Engineer: The starting design is an antibody Fv against a T9SS type A sorting domain-containing protein from Psychroserpens. How does it sit?
Target, possibly a single domain: MTYNGLINLLTLNSPRPIDTIEVFNMLGQRIIGVDSQNTIQNIDMSNVQSGAYIVMVSIGDQTKAIRVIKQ
Starting heavy (HC) and light (LC) chains, each numbered sequentially: VH: QVQLQQSGAEVKKPGESLKISCKGSGYNFAAAFYGWVRQMPGKGLEWMGIIDGLDSDTRYSPSFQGQVTISADKSISTAYMQWSSLKASDTAMYYCARAIPTRPGFYNGLSYLAIDIWGQGTMVTVSS VL: DIQMTQSPSTLSASVGDRVTITCRASQSISNYLAWYQQKPGKAPKLLIYQASTLQSGVPSRFSGSESGTEFTLTISSLQPDDFATYYCQQYDDLPQTFGQGTKLEIK

The two are predicted to dock like this:
């Protein structure tokens, strides 16, 4: 999975189609939710404040958490 | 509002066990990392180790490896430091500290973490 | 382990003075250096990270700079509230390490 963090784009790349992507801020609030059926999904972060975020990615019955820092 | 609240001061005898706590509030505990810093009376700051608040991945300073146990319970937003057998030389102030990555992008590992919030400290006194 | 050598150990200055505190790393740490202020009986407080970035809420009289492995904290016009001990810390490699501290005394 890749993140173009110096710009406003988060790119998720998976060997299997991604079901959902959710982005949570440090307060635990969901700020982005995307339903997908793609193996590559771009998430527009342009209106997201700088800071630390947790990205929850669901694929089938699996969910993974990824930490992302936006500048 | 964002804060780390540590457990109260402890007076112990050598050989006793101790577990001190550090509760984070006002933010998502799992989004951050938690370091522990020792300050012996009248001395400087010593980095002891760090734990990932999300998955509990942990790294110790070589000076403290095997001397303490760092743990976390994200379900109650709390990090811990624990001794199985205290020594008089463990007498010190112990700070927990929230750390966040300062490098943009996907973050993995335990490097590049700057401390942005400190707990108030827990004084531990170990004497016969 | 990366050693951080901080100087001076003690610095006496008057209100209004410009003061500098220096920290030298034993190897390259890029810009992964932080400065902390600690007052007696209190926890440390972050002043500067990434060598030169001022933490939110920290007065603009504080600044940081780097040249190679040498890092400098500057207070442009010393205020009574600045009486404290200052620490640098590298966070480039594990274990993280602190300088030994500089006690700033105000005359």
């Amino acid at each position: 999975m890749t993140y173009n963090g110096l710009i406003n784009l988060l790119t998720l790349n998976s060997p299997r189609p991604i079901d959902t992507i959710e982005v949570f801020n440090m307060l635990g609030q969901r700020i982005i939710g995307v339903d997908s059926q793609n193996t590559i999904q771009n998430i527009d972060m342009s209106n997201v404040q700088s800071g630390a975020y947790i990205v929850m990615v669901s694929i089938g019955d699996q969910t993974k958490a990824i930490r992302v820092i936006k500048q | 509002q964002v804060q780390l609240q540590q457990s109260g001061a402890e007076v112990k005898k050598p050989g006793e066990s101790l577990k001190i706590s550090c509760k984070g509030s006002g933010y998502n505990f799992a989004a951050a990392f938690y370091g522990w810093v020792r300050q012996m009376p009248g001395k400087g700051l010593e980095w002891m180790g760090i734990i990932d608040g999300l998955d509990s991945d942990t790294r110790y300073s070589p000076s403290f490896q095997g001397q303490v146990t760092i743990s976390a319970d994200k379900s109650i937003s709390t990090a811990y430091m624990q001794w199985s057998s205290l020594k008089a030389s463990d007498t010190a102030m112990y700070y927990c500290a929230r750390a966040i990555p300062t490098r943009p992008g996907f973050y993995n590992g335990l490097s590049y973490l700057a401390i942005d919030i400190w707990g108030q400290g827990t004084m531990v006194t170990v004497s016969s | 382990d990366i050693q951080m050598t901080q100087s001076p150990s003690t610095l006496s200055a008057s209100v209004g003075d410009r003061v500098t505190i220096t920290c030298r790393a034993s190897q390259s740490i890029s810009n992964y250096l932080a400065w902390y202020q600690q007052k007696p009986g209190k926890a440390p407080k972050l002043l500067i990270y990434q060598a030169s970035t001022l933490q939110s809420g920290v007065p603009s009289r504080f600044s940081g700079s780097e040249s190679g492995t040498e890092f400098t904290l500057t207070i442009s016009s010393l205020q009574p509230d600045d009486f404290a001990t200052y620490y640098c810390q590298q966070y480039d490699d594990l274990p993280q390490t602190f300088g030994q501290g500089t006690k700033l005394e105000i005359k």

Analyst: It has no reliable placement on the target. All structures and binding effects here come from prediction, not laboratory measurement.

Engineer: The first trial changes HC A to I at position 30, G to W at 53 and G to Y at 105. Is predicted binding worse or better?

Analyst: Worse. Larger side chains in all three HC binding loops still yield no dependable pose, so contacts cannot say why.

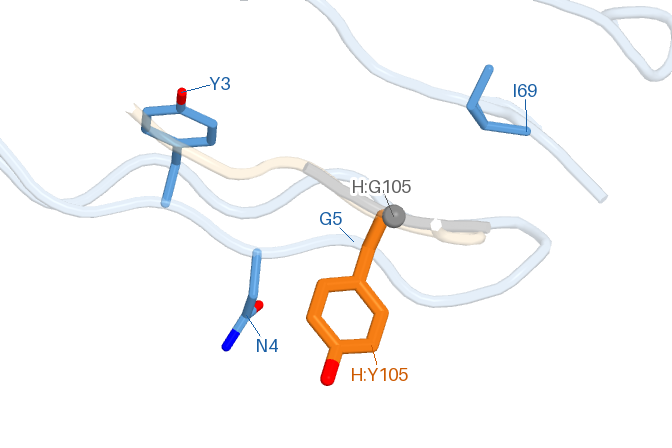
HC G to Y at 105 near target Y3, N4, G5 and I69, with old side chains gray, new ones orange and target residues blue. Dashes in these pictures mark polar contacts in a single prediction; the discussion ignores those that don't recur across predictions.

Engineer: Do HC A to V at position 30, G to Y at 105 and F to L at 106 compromise recognition?

Analyst: Yes, predicted recognition suffers. The placement remains uncertain, and no single mutation can be blamed.

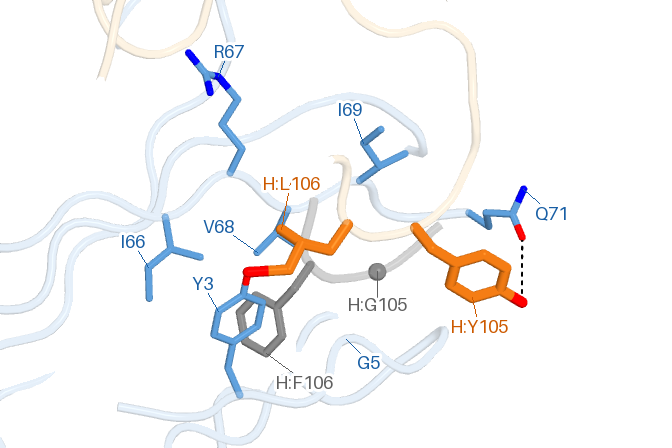
HC G to Y at 105 and F to L at 106, with target Y3, R67 and I69.

Engineer: Do HC D to M at position 52, R to I at 98 and F to W at 106 raise, lower or preserve binding?

Analyst: They lower predicted binding. Trading charges for hydrophobic side chains and enlarging a ring brings no defined interface.

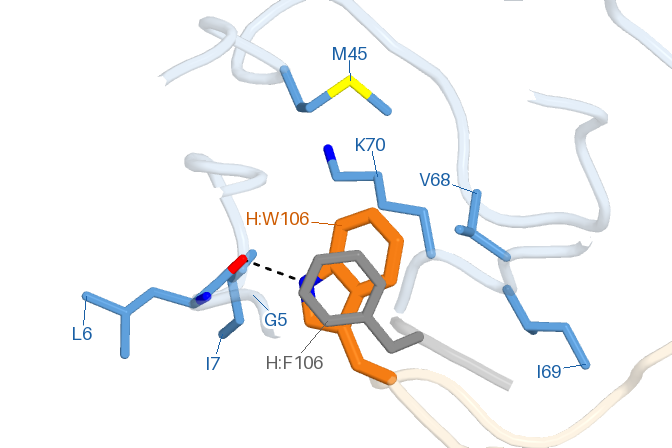
HC F to W at 106 near target L6, V68 and I69, with the old binder overlaid on the new pose.

Engineer: How does HC G to V at position 105 alone alter recognition?

Analyst: Modelled recognition worsens, again without a trustworthy pose. Branched V may restrict a backbone shape that G allows in CDR-H3.

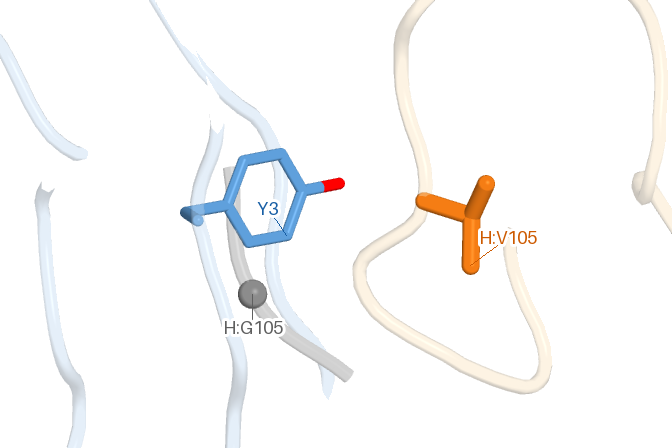
HC G to V at 105 near target Y3, with the old binder overlaid on the new pose.

Engineer: Is combining that mutation with HC F to W at position 33 and L to D at 54 a downgrade from the running best?

Analyst: Yes, a predicted downgrade, with no settled contacts to interpret. The starting design remains the running best.

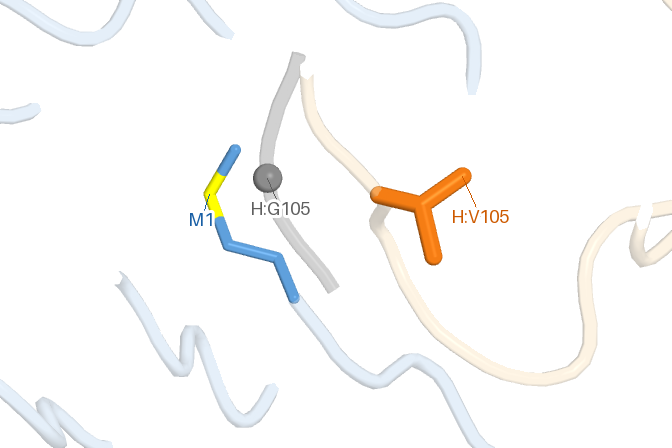
HC G to V at 105 near target M1, with the old binder overlaid on the new pose.

Engineer: Is binding worse or better with HC N to M at position 28, R to L at 103 and Y to L at 112?

Analyst: Better in the prediction, and all three carry forward. A defined pose appears, with HC M28 in CDR-H1 nestling against target F24, G28 and I54 and forming a backbone hydrogen bond with target M26. Flexible, nonpolar M plausibly suits this hydrophobic patch. In CDR-H3, HC L103 only grazes target I69, and HC L112 makes no consistent contact.

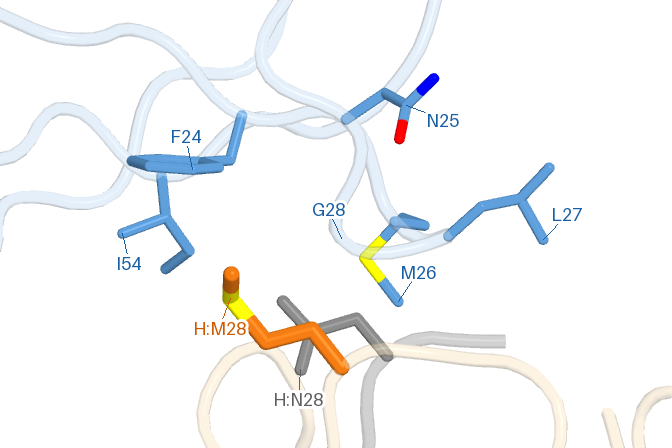
HC N to M at 28, with target F24, M26, G28 and I54.

Engineer: Does reverting HC M to N at position 28 compromise recognition?

Analyst: Yes, predicted recognition is compromised. The pose becomes uncertain even with both new leucines present. N could offer the same backbone bond, so the nonpolar side chain probably provides the anchor. HC M28 stays.

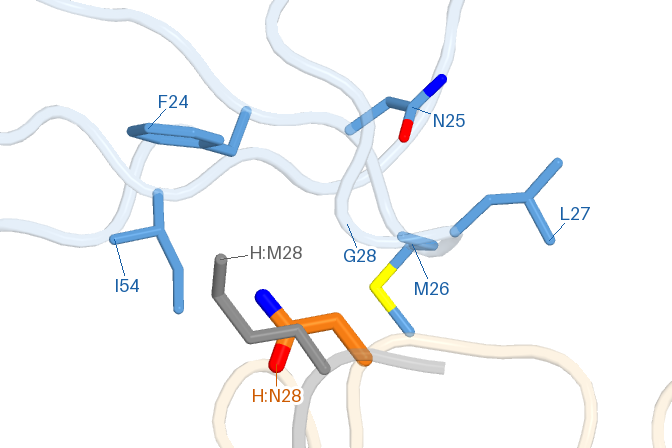
HC M to N at 28, with target F24, M26, G28 and I54.

Engineer: Do HC A to V at position 31, L to R at 110 and S to D at 111 raise, lower or preserve binding?

Analyst: They raise predicted binding greatly, giving a new running best. HC V31 keeps the alanine's packing on target M26 and I54 and its backbone hydrogen bond to target R67, and also reaches target A52. HC positions 110 and 111 have no stable target contact before or after.

The wider interface shifts too. HC L54, I100 and P101 gain packing on target I66, M26 and R67, respectively. HC Y27 and F106 lose packing on target M26 and M1, and HC G105 loses a backbone bond to target I69. This trial cannot apportion the credit.

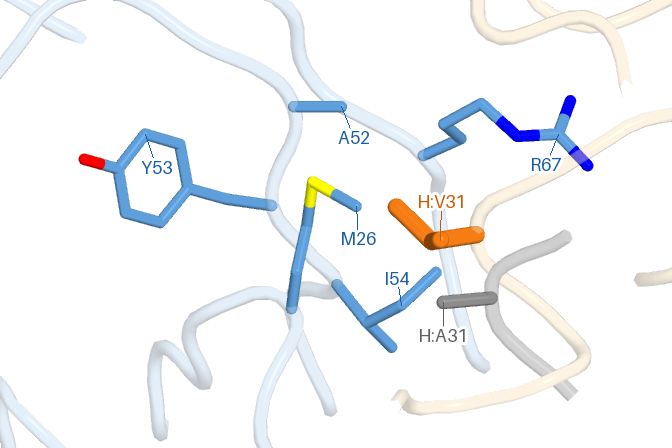
HC A to V at 31, with target M26, A52, I54 and R67.

Engineer: How do HC V to I at position 31, D to Q at 52 and Y to T at 107 alter recognition?

Analyst: Predicted recognition worsens sharply, and the pose is no longer reliable. HC D52 in CDR-H2 forms a salt bridge with target R67, which neutral Q cannot replace. I might also crowd the space HC V31 fills, while HC Y107 only brushes target R67. The causes are not separated.

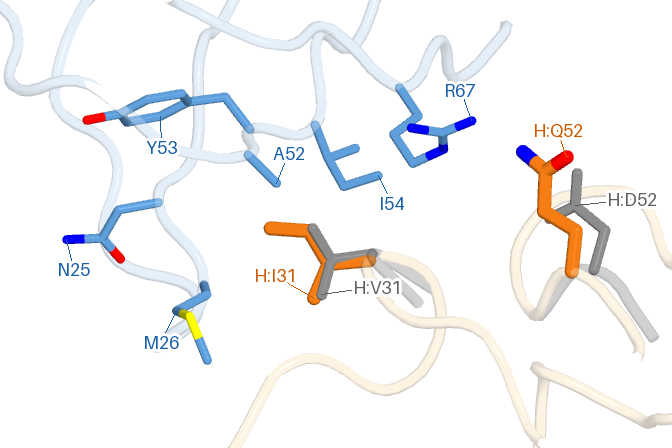
HC V to I at 31 and D to Q at 52, with target M26, A52, I54 and R67.

Engineer: Are HC Y to I at position 27, L to G at 54 and P to F at 104 a downgrade?

Analyst: Yes, a large predicted downgrade, leaving no clear pose. G removes the HC L54 side chain that rests on target A65, I66 and R67, a plausible cause. HC Y27 merely skims target M26, and HC P104 target I69 and Q71, though either could support loop shape.

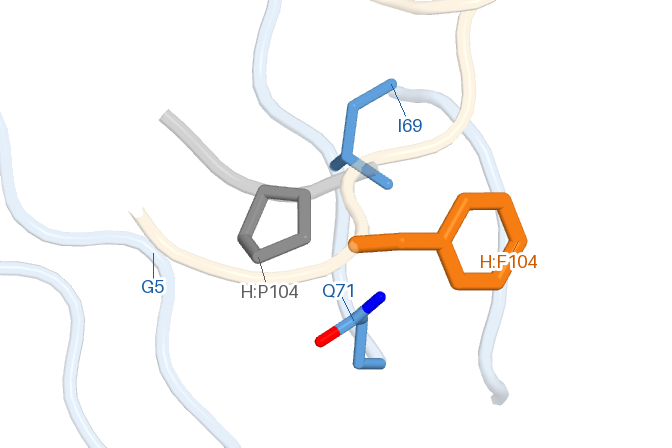
HC P to F at 104 near target G5, I69 and Q71, with the variant overlaid on the earlier pose.

Engineer: Is binding worse or better with HC Y to G at position 27, A to Y at 30 and G to Q at 105?

Analyst: Far worse, as modelled, and the placement turns uncertain. In the running best, HC A30 makes a backbone hydrogen bond to target R67, while HC Y27 and G105 lightly touch target M26 and Y3. Moving bulk within CDR-H1 may distort it, but losing the glycine could also matter.

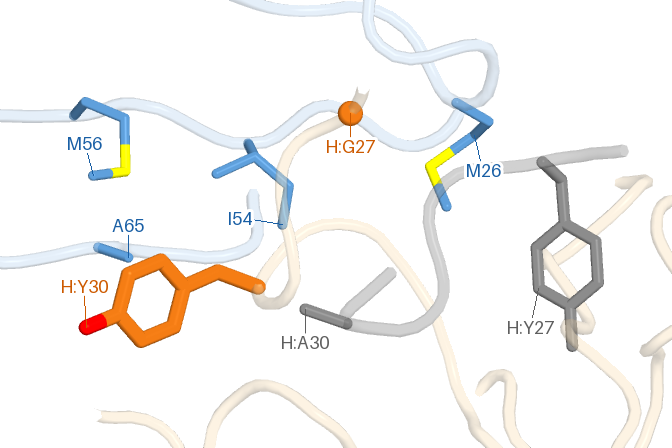
HC Y to G at 27 and A to Y at 30, with target M26, I54, M56 and A65.

Engineer: Does HC G to L at position 105 compromise recognition?

Analyst: Yes, in the prediction. The faint contact with target Y3 disappears, and L finds no lasting replacement. As with V, the cost may lie in loop conformation.

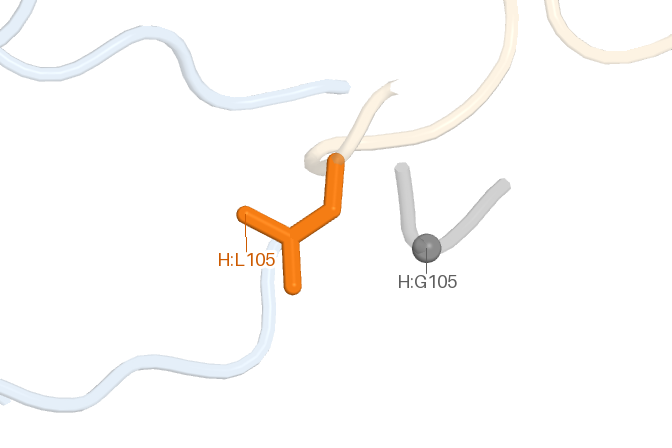
HC G to L at 105, with the old binder overlaid on the new pose and no target residue close enough to draw.

Engineer: Does HC A to I at position 30 alone raise, lower or preserve binding?

Analyst: It raises predicted binding and joins the running best. The backbone bond to target R67 persists, and the longer side chain now packs against target I54. The earlier setbacks with I or V here involved other mutations and no established pose, while the one with Y also involved other mutations.

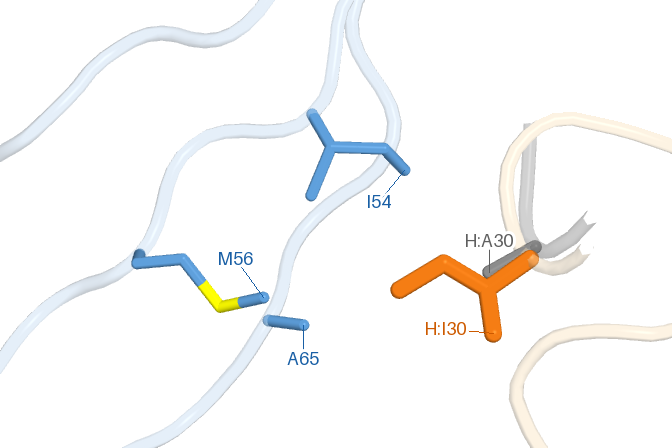
HC A to I at 30, with target I54, M56 and A65.

Engineer: How do HC D to E at position 55, D to A at 57 and Y to M at 107 alter recognition?

Analyst: Predicted recognition improves, so all three are kept, although the contacts do not explain it. HC positions 55 and 57 never engage the target consistently. HC M107 gives up the tyrosine's slight contact with target R67 and I69, and HC P104 stops packing on target Q71.

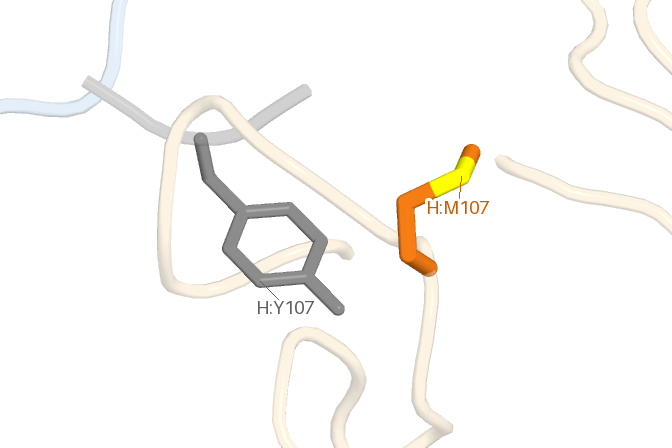
HC Y to M at 107, with the old binder overlaid on the new pose and no target residue close enough to draw.

Engineer: Is reverting HC V to A at position 31 a downgrade from the running best?

Analyst: Yes, a predicted downgrade. HC A31 retains the contacts with target M26, I54 and R67 but no longer reaches target A52. HC Y27 regains packing on target M26 without making up the loss. This isolates a benefit from V, probably through a snugger fit.

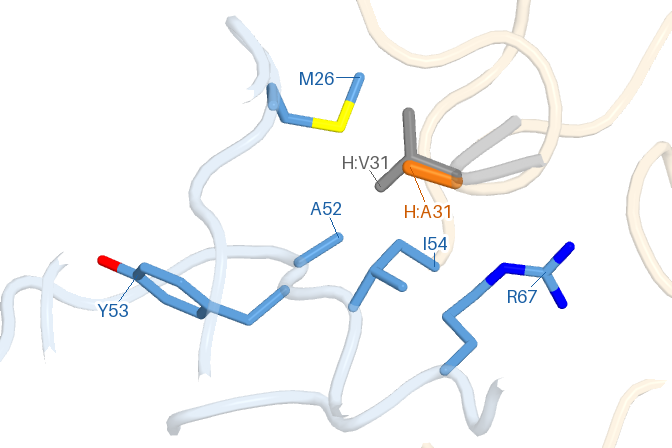
HC V to A at 31, with target M26, A52, I54 and R67.

Engineer: Which design is best overall?

Analyst: The one from before that reversion, which has a confident interface and is predicted to bind far better than the start. It carries HC M28, I30, V31, E55, A57, L103, M107, R110, D111 and L112, with the LC unchanged.
Final sequences: VH: QVQLQQSGAEVKKPGESLKISCKGSGYMFIVAFYGWVRQMPGKGLEWMGIIDGLESATRYSPSFQGQVTISADKSISTAYMQWSSLKASDTAMYYCARAIPTLPGFMNGRDLLAIDIWGQGTMVTVSS VL: DIQMTQSPSTLSASVGDRVTITCRASQSISNYLAWYQQKPGKAPKLLIYQASTLQSGVPSRFSGSESGTEFTLTISSLQPDDFATYYCQQYDDLPQTFGQGTKLEIK

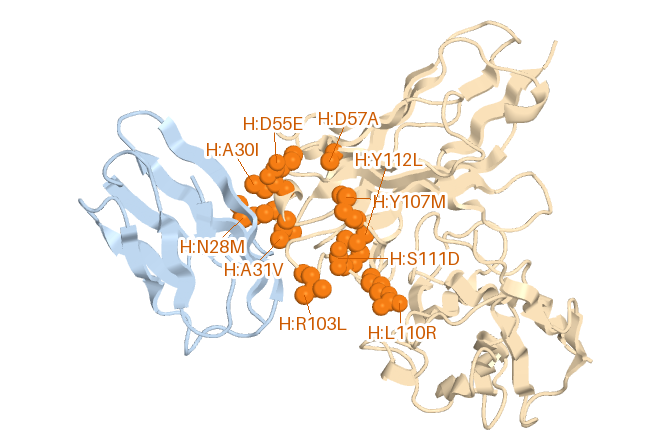
The final complex, with target pale blue, binder pale orange and side chains that differ from the start as orange spheres.

Engineer: What does this target want from a binder?

Analyst: The predictions favor nonpolar CDR-H1 side chains gathered around target I54: flexible M at HC 28 reaching target F24, branched I at HC 30, and compact V at HC 31 reaching target M26 and A52. Each has support from a single mutation, and their backbones hydrogen bond to target M26 or R67.

Target R67 is the other hub, pairing with acidic HC D52 while HC F33, L54 and P101 pack against it. HC I100 covers target M26. These roles rest on modelled contacts rather than isolated mutations.

The predictions disfavor polar N at HC 28, shrinking HC V31 to A, and replacing HC G105. Removing the charge at HC 52 or the side chain at HC 54 also looks risky, although those changes appear only in combinations.